The target is a rhodanese-like domain-containing protein from Burkholderiales. The site is mostly one exposed helix, plus the loops around it, and the binder is an antibody Fv.

Target sequence: MAARSVNRRDLLTLALAGVGVMWFVATNKKPSVHYTVPEVDLASAKALIDAGAKVIDVRTEKQFKARHLPNAALISLEVLRVGIPASLLAAKESRIVVYCGDGTSTGPEATHILVQAGFTNVANMKSGIEGWSSAGLPTVQG

Starting Fv: VH: DVQLQESGPGLVKPSQSLSLTCSVTGYSITSIYLWSWIRQFPGNKLEWMGYIFDDGKTKFNPSLKSRFSITRDTSKNQFFLKLNSVTTEDTATYYCTRIEFGYDLKEFWGQGTSVTVSS VL: DIQLTQTTSSLSASLGDRVTISCRASQDIRNFLNWYQQKPDGTVKLLIYYNSKLQSGVPSRFTASGSGRDYSLAISNLEQEDIATYFCQQAYRAPYTFGGGTKLEIK

In silico complex, binder last:
Amino acid sequence: MAARSVNRRDLLTLALAGVGVMWFVATNKKPSVHYTVPEVDLASAKALIDAGAKVIDVRTEKQFKARHLPNAALISLEVLRVGIPASLLAAKESRIVVYCGDGTSTGPEATHILVQAGFTNVANMKSGIEGWSSAGLPTVQG
Amino acid sequence: DVQLQESGPGLVKPSQSLSLTCSVTGYSITSIYLWSWIRQFPGNKLEWMGYIFDDGKTKFNPSLKSRFSITRDTSKNQFFLKLNSVTTEDTATYYCTRIEFGYDLKEFWGQGTSVTVSS
Amino acid sequence: DIQLTQTTSSLSASLGDRVTISCRASQDIRNFLNWYQQKPDGTVKLLIYYNSKLQSGVPSRFTASGSGRDYSLAISNLEQEDIATYFCQQAYRAPYTFGGGTKLEIK
């Protein structure tokens, strides 16, 4: 009896007081890096895009093809981590809105990379494409 | 917070150009902002005239056609309206505004300046 | 252009009342609607943007509601300082048009 429940729970045994087990599992992920970057809320992002801001989707190609903001350019976080494309470097002074899924991790890291590379007018869209879609704003496929 | 004040002539003759200045003072912690002009006609109707962003991009109300321009002098914290070929229908109170973008949006208005177009 | 209609041009209420000011758009504006207060001296300030977000310093007794084409500003517990004309504005598509205004008086 005890051996069977101990075997299944050995990975979680020291946190067997229910709340502790759930908290341990929830916090056993790699620590997220928090980036303090320029950010804009959804209404601000829409105003910037309406005024001609460049829109960069930093998600995966698969996510982009499934849906993305109209006229967004795909430049994934993986690409930015290894080097900023020459076509984007030409736009260092342009107004750029960066987005990811929910705006909390991939977008902030991508924005941080661009700021460190001397981009002066870049901001992460809070709530990402999830917020954009929930507001009923248009998306496209392809 | 910022404060805005409009200045310029209160009377302009038809067919001439209207020029107004908006002066911005106070503290702002954002690098992302726009300046705009909004006018209020007799009878309270408000009209959005257009804006200029901190990066120089503009958008104008098509109703003004090519008569309207906004320019700026960021070193003096000023921006300017020019409206060509005015008529009596351009008689209005002119407001300048500043929108600051960030985690939250903040919008500031000047006190307004009355402009009469009359021969 | 998107037209905004505020069918009530003036409205009288007592201190402590709750009032509602309506704004109807000519098409769906997806909650991109702002509310402005213009005091009798002509000063204007933004109260609410995106049909939900109070600008800093605006009392929580101001609330916005609605969706699609139909929007409302509610003012609860009316105070003397609320004497003003209230305008809606759509921020969905340029030109960013305004409603005709609703003047609020305290009787």

Numbering runs sequentially along each chain, with no antibody scheme applied. VL sits against target L42, A43 and K46 on the helix and G136 and L137 in a nearby loop. VH covers target S44, A47, L48 and A51, and reaches the charged residues D41, R95 and K126. All structures and outcomes here are computed predictions, with no experimental check.

## VH position 105

The affinity prediction for VH L105E is a steep decline from the starting design, our first baseline. The CDR-H3 leucine only grazes target D41 and S44. The mutant has no reliably placed complex, so its contacts can't be read, though an acid near D41 could plausibly be repelled.

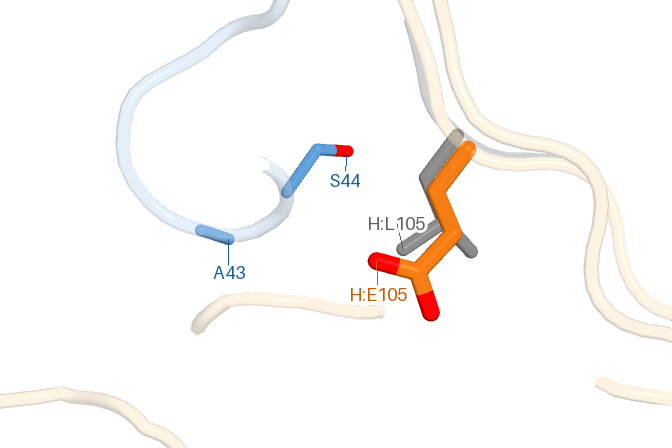
VH L105E beside target A43 and S44, with the old side chain gray, the new one orange and target residues blue. These views use one predicted model apiece and draw its polar contacts as dashes; the description keeps to bonds found in a majority of the models.

## VL positions 32 and 91

So here's the deal with VL F32Y plus VL A91F: predicted binding is much worse. In the baseline, VL F32 rests against target A43, K46 and L137, while the VL A91 backbone hydrogen-bonds to K46. Added bulk may crowd that lysine, but the mutant's placement is uncertain and neither mutation is isolated.

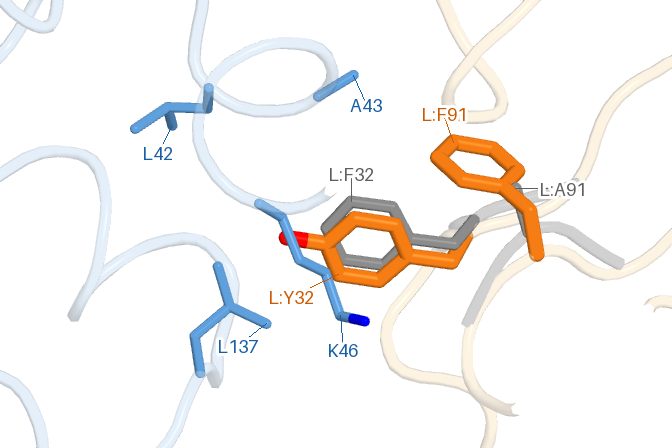
VL F32Y and A91F with target L42, A43, K46 and L137.

## Position 32 in both chains

Now, when it comes to VH I32D with VL F32M, modelled binding gets worse. The VH aspartate trades isoleucine's packing against target L48 and R95 for a salt bridge to R95. The VL methionine keeps target K46 and L137 but loses A43. Lost nonpolar contact may outweigh the new charge pair, though I can't split the blame.

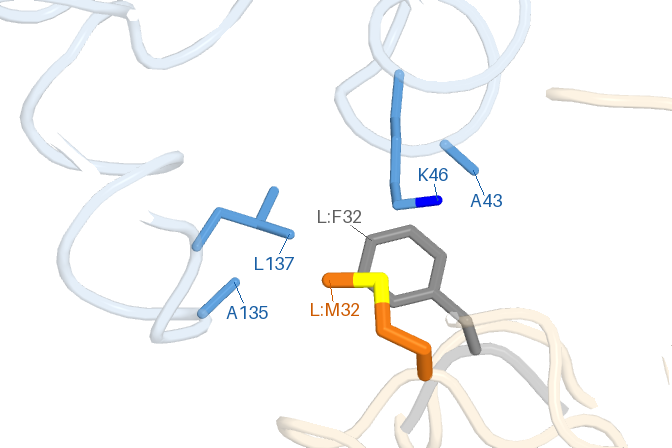
VL F32M with target A43, K46, A135 and L137.

## VH position 104

I'd call VH D104S a predicted winner for binding. The aspartate sits close to target D41, putting negative charges side by side. Serine is small and neutral and only brushes D41, so the gain probably comes from relieving repulsion. This mutant becomes the baseline.

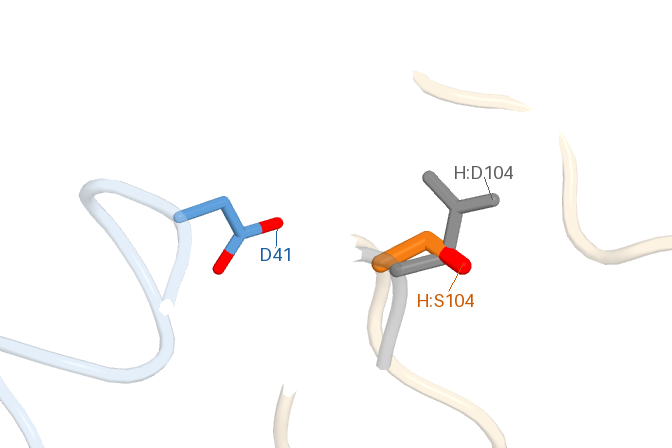
VH D104S next to target D41.

## VL positions 30 and 32

Swap in VL R30I and VL F32Y, and the Fv is expected to bind far more weakly. Isoleucine lies against target G136 and L137 but cannot make arginine's hydrogen bond to the G136 backbone. Tyrosine keeps phenylalanine's partners, while VL Y50 loses target L42. Either mutation could be responsible.

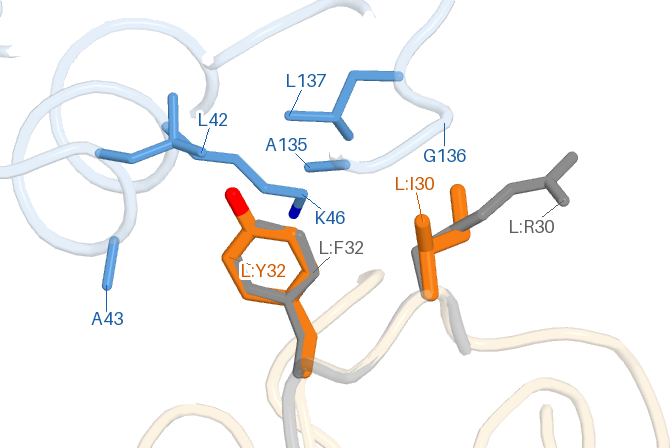
VL R30I and F32Y with target A43, K46, G136 and L137.

## VH position 100

If I had to sum up the prediction for VH E100Q, it'd be "much worse". Neither residue holds a lasting contact with the target, so the contacts don't explain this one. The glutamate might help shape CDR-H3, but that's a guess.

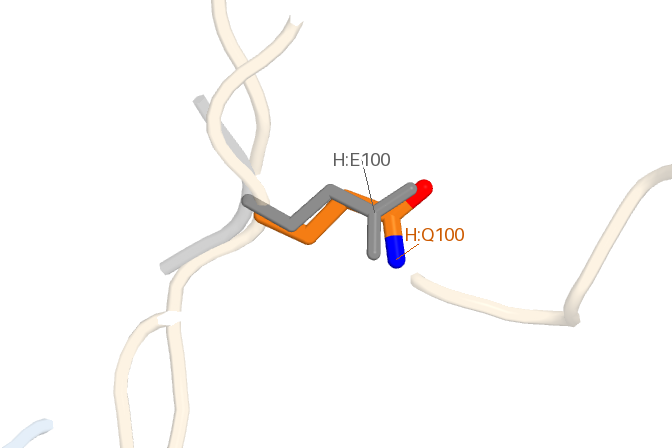
VH E100Q, with no target residue near enough to draw.

## Aspartate at VH 53

Computed affinity for VH F53D declines from the baseline. The CDR-H2 phenylalanine covers target L48 and A51, whereas aspartate only skims A51 and R95. Hydrogen bonds appear elsewhere, from VH K57 to the target G52 backbone and from VL Y96 to target D50, but apparently don't make up for taking the ring off a hydrophobic patch.

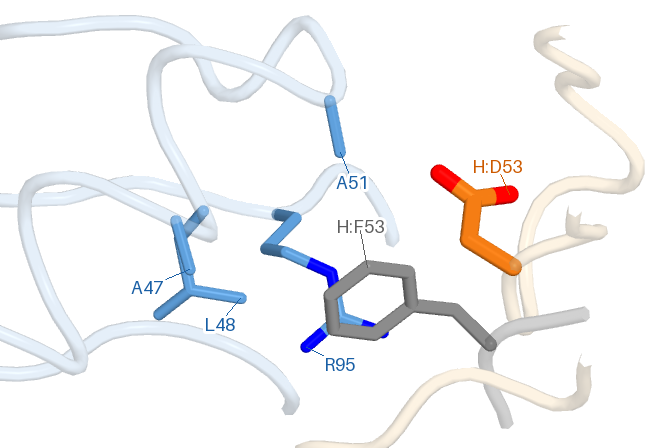
VH F53D with target A47, L48, A51 and R95.

## Tyrosine at VH 53

Here's the deal with VH F53Y: it's predicted to bind far worse. Tyrosine keeps the packing against target L48 and A51 and adds contact with R95, including a hydrogen bond. Those contacts don't account for the drop. Partly burying a hydroxyl may cost more than its new bond repays.

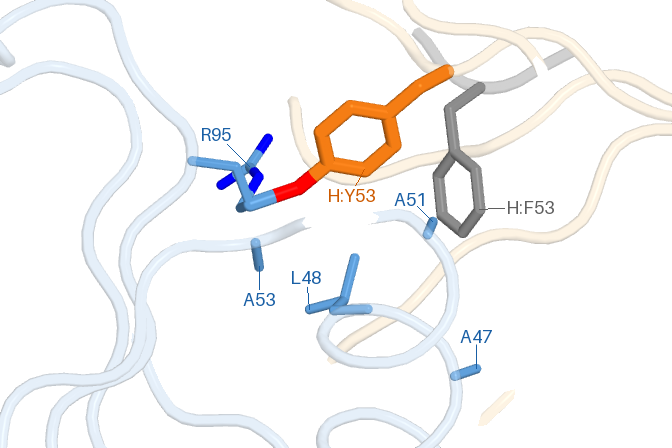
VH F53Y with target A47, L48, A51 and R95.

## VH position 33 and VL position 30

When it comes to VH Y33F plus VL R30K, predicted binding gets better. VH 33 has no persistent target contact with either ring. The VL lysine stays against target G136 but lacks arginine's hydrogen bond to its backbone. The contacts offer no clear reason for the gain, and neither mutation can claim it alone. Both join VH D104S in the baseline.

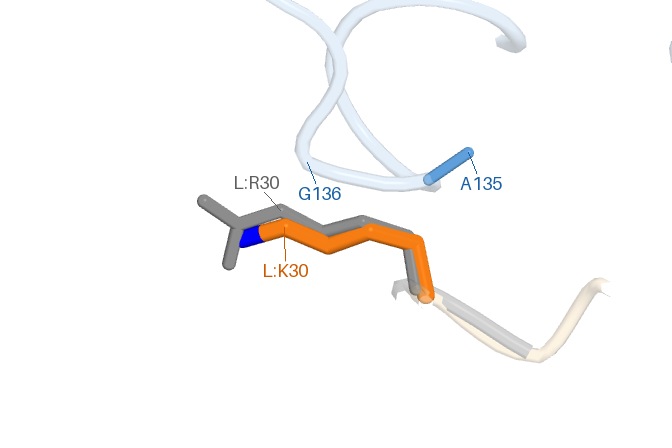
VL R30K beside target A135 and G136.

## VH position 59 and VL position 32

I'd call VH K59Y with VL F32M a big loser for predicted binding. Tyrosine leans on target D50 but gives up lysine's hydrogen bond to that residue's backbone, and methionine again loses target A43. Elsewhere, the VH Y103 backbone loses hydrogen bonds to target E39 and K126. VL picks up contacts with target K46 and D50, seemingly too little to compensate.

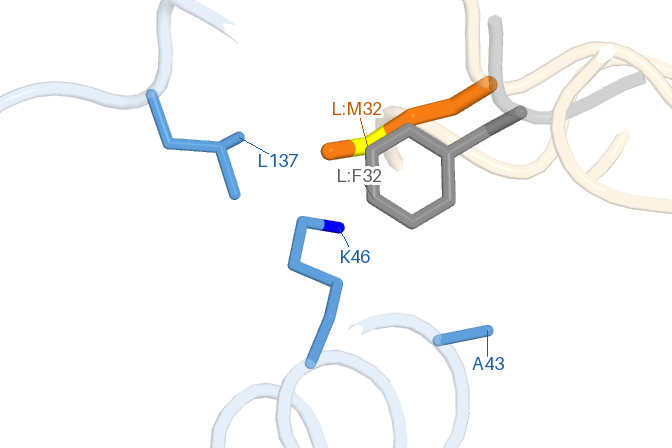
VL F32M with target A43, K46 and L137.

## Arginine at VH 102

Swap in VH G102R and you get a much weaker predicted binder. Glycine makes a backbone-to-backbone hydrogen bond with target D41. Arginine loses it and makes only glancing contact with target E39 and V40. My reading is that having no side chain lets CDR-H3 come close enough to form that bond.

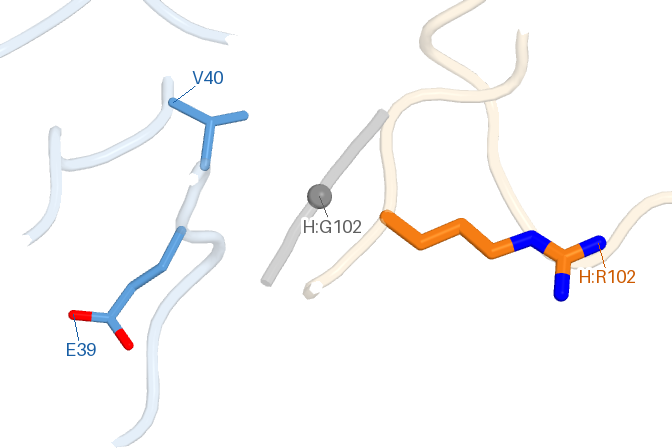
VH G102R near target E39 and V40.

## VH position 53 and VL position 30

Summed up briefly, the prediction for VH F53K with VL K30R is "far worse". The VH lysine touches target A51 and hydrogen-bonds to its backbone, but leaves L48. The restored VL arginine regains its bond to the target G136 backbone. Given the other VH 53 mutants, I suspect the loss of phenylalanine, although the reversion may contribute.

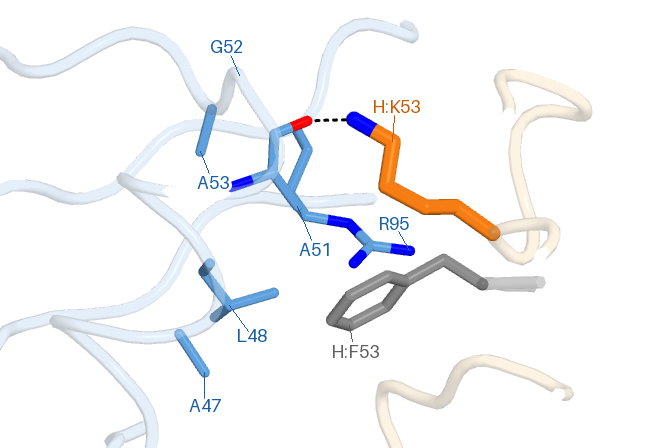
VH F53K with target L48, A51, G52 and R95.

## Isoleucine at VH 105

Predicted affinity for VH L105I improves on the baseline. Where leucine just brushes target D41 and S44, isoleucine settles against A43. Branching nearer the backbone seems to bring a nonpolar surface to that alanine's methyl group. The gain comes despite VH Y103 losing its backbone hydrogen bonds to target E39 and K126, and the mutation joins the baseline.

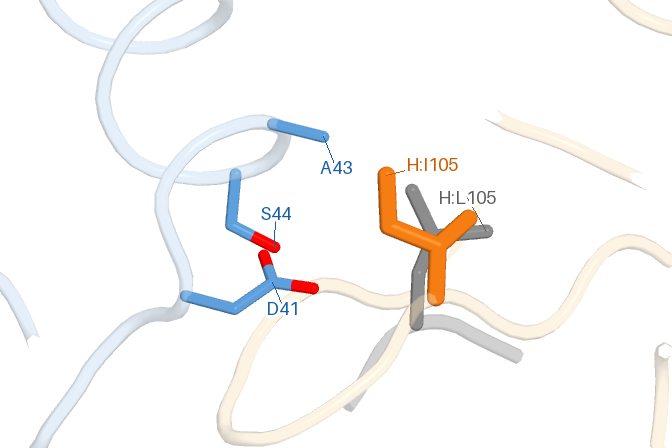
VH L105I with target D41, A43 and S44.

## Aspartate at VH 102

The deal with VH G102D is that modelled binding is worse. In this baseline, the glycine backbone hydrogen-bonds to target D41 and S44, while aspartate keeps no stable target contact. Since side chains of either charge lose the D41 bond, the problem is more likely space or backbone shape than charge alone.

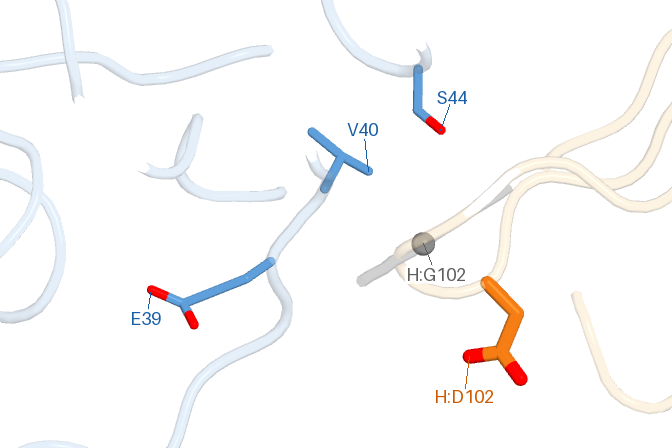
VH G102D near target E39, V40 and S44.

## VH position 101 and VL position 32

As for VH F101L with VL F32Y, expected binding gets much worse. The VH phenylalanine lies over target S44 and A47, and leucine keeps S44 but trades A47 for L48. The VL tyrosine retains the old ring's partners, while VL Y50 again loses target L42. A flat ring may suit the small residues under VH 101 better, but the VL mutation could equally explain the drop.

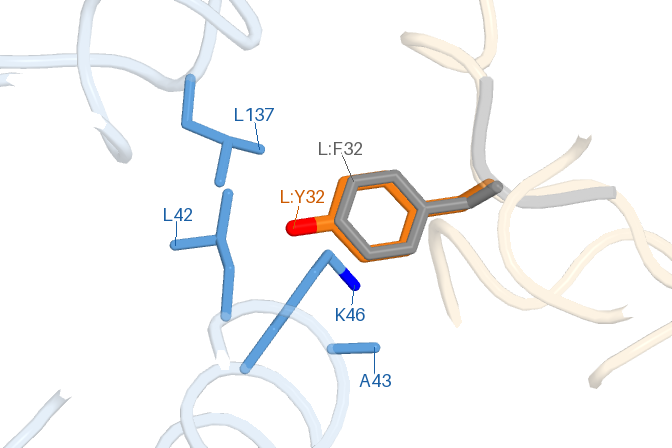
VL F32Y with target L42, A43, K46 and L137.

## The resulting design and what the target wants

The best design carries VH Y33F, D104S and L105I plus VL R30K. It is predicted to bind far better than the start, with a confidently modelled interface.

Final Fv: VH: DVQLQESGPGLVKPSQSLSLTCSVTGYSITSIFLWSWIRQFPGNKLEWMGYIFDDGKTKFNPSLKSRFSITRDTSKNQFFLKLNSVTTEDTATYYCTRIEFGYSIKEFWGQGTSVTVSS VL: DIQLTQTTSSLSASLGDRVTISCRASQDIKNFLNWYQQKPDGTVKLLIYYNSKLQSGVPSRFTASGSGRDYSLAISNLEQEDIATYFCQQAYRAPYTFGGGTKLEIK

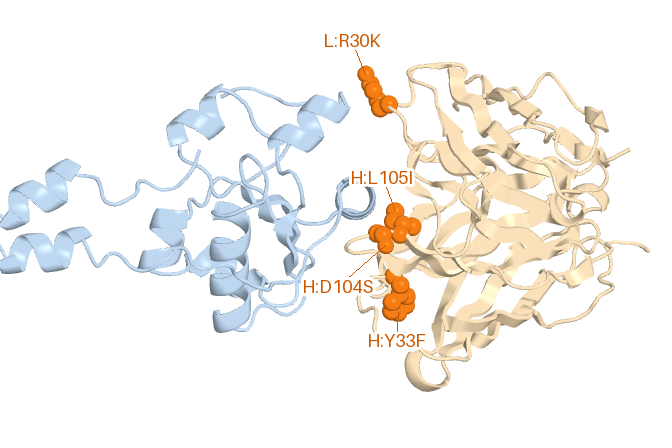
The whole final complex, with the target pale blue, the binder pale orange and side chains that differ from the start as orange spheres.

The predictions favor nonpolar cover along the target helix: VH F53 on L48 and A51, VH I32 on L48, VH F101 on S44 and A47, VH I105 on A43, and VL F32 against A43, K46 and neighboring L137. Single mutants support the choices at VH 53 and 105. Every mutant replacing VL F32 fares worse, but each also carries another mutation.

Around target D41, they favor glycine at VH 102 for its backbone hydrogen bond, a small neutral residue such as serine at VH 104, and no acid at VH 102, 104 or 105. The best design also retains polar links from VH D54 to target R95, VH K59 to the target D50 backbone, VL Y49 to target D41, and the VL Y92 backbone to target K46, though none is tested alone.

They also favor keeping VH E100 despite its lack of direct contact, and taking VH F33 and VL K30 as a pair. Avoid putting a charge or hydroxyl on the target's L48 and A51 patch for the sake of an extra polar bond, since predicted binding falls in each mutant that does so.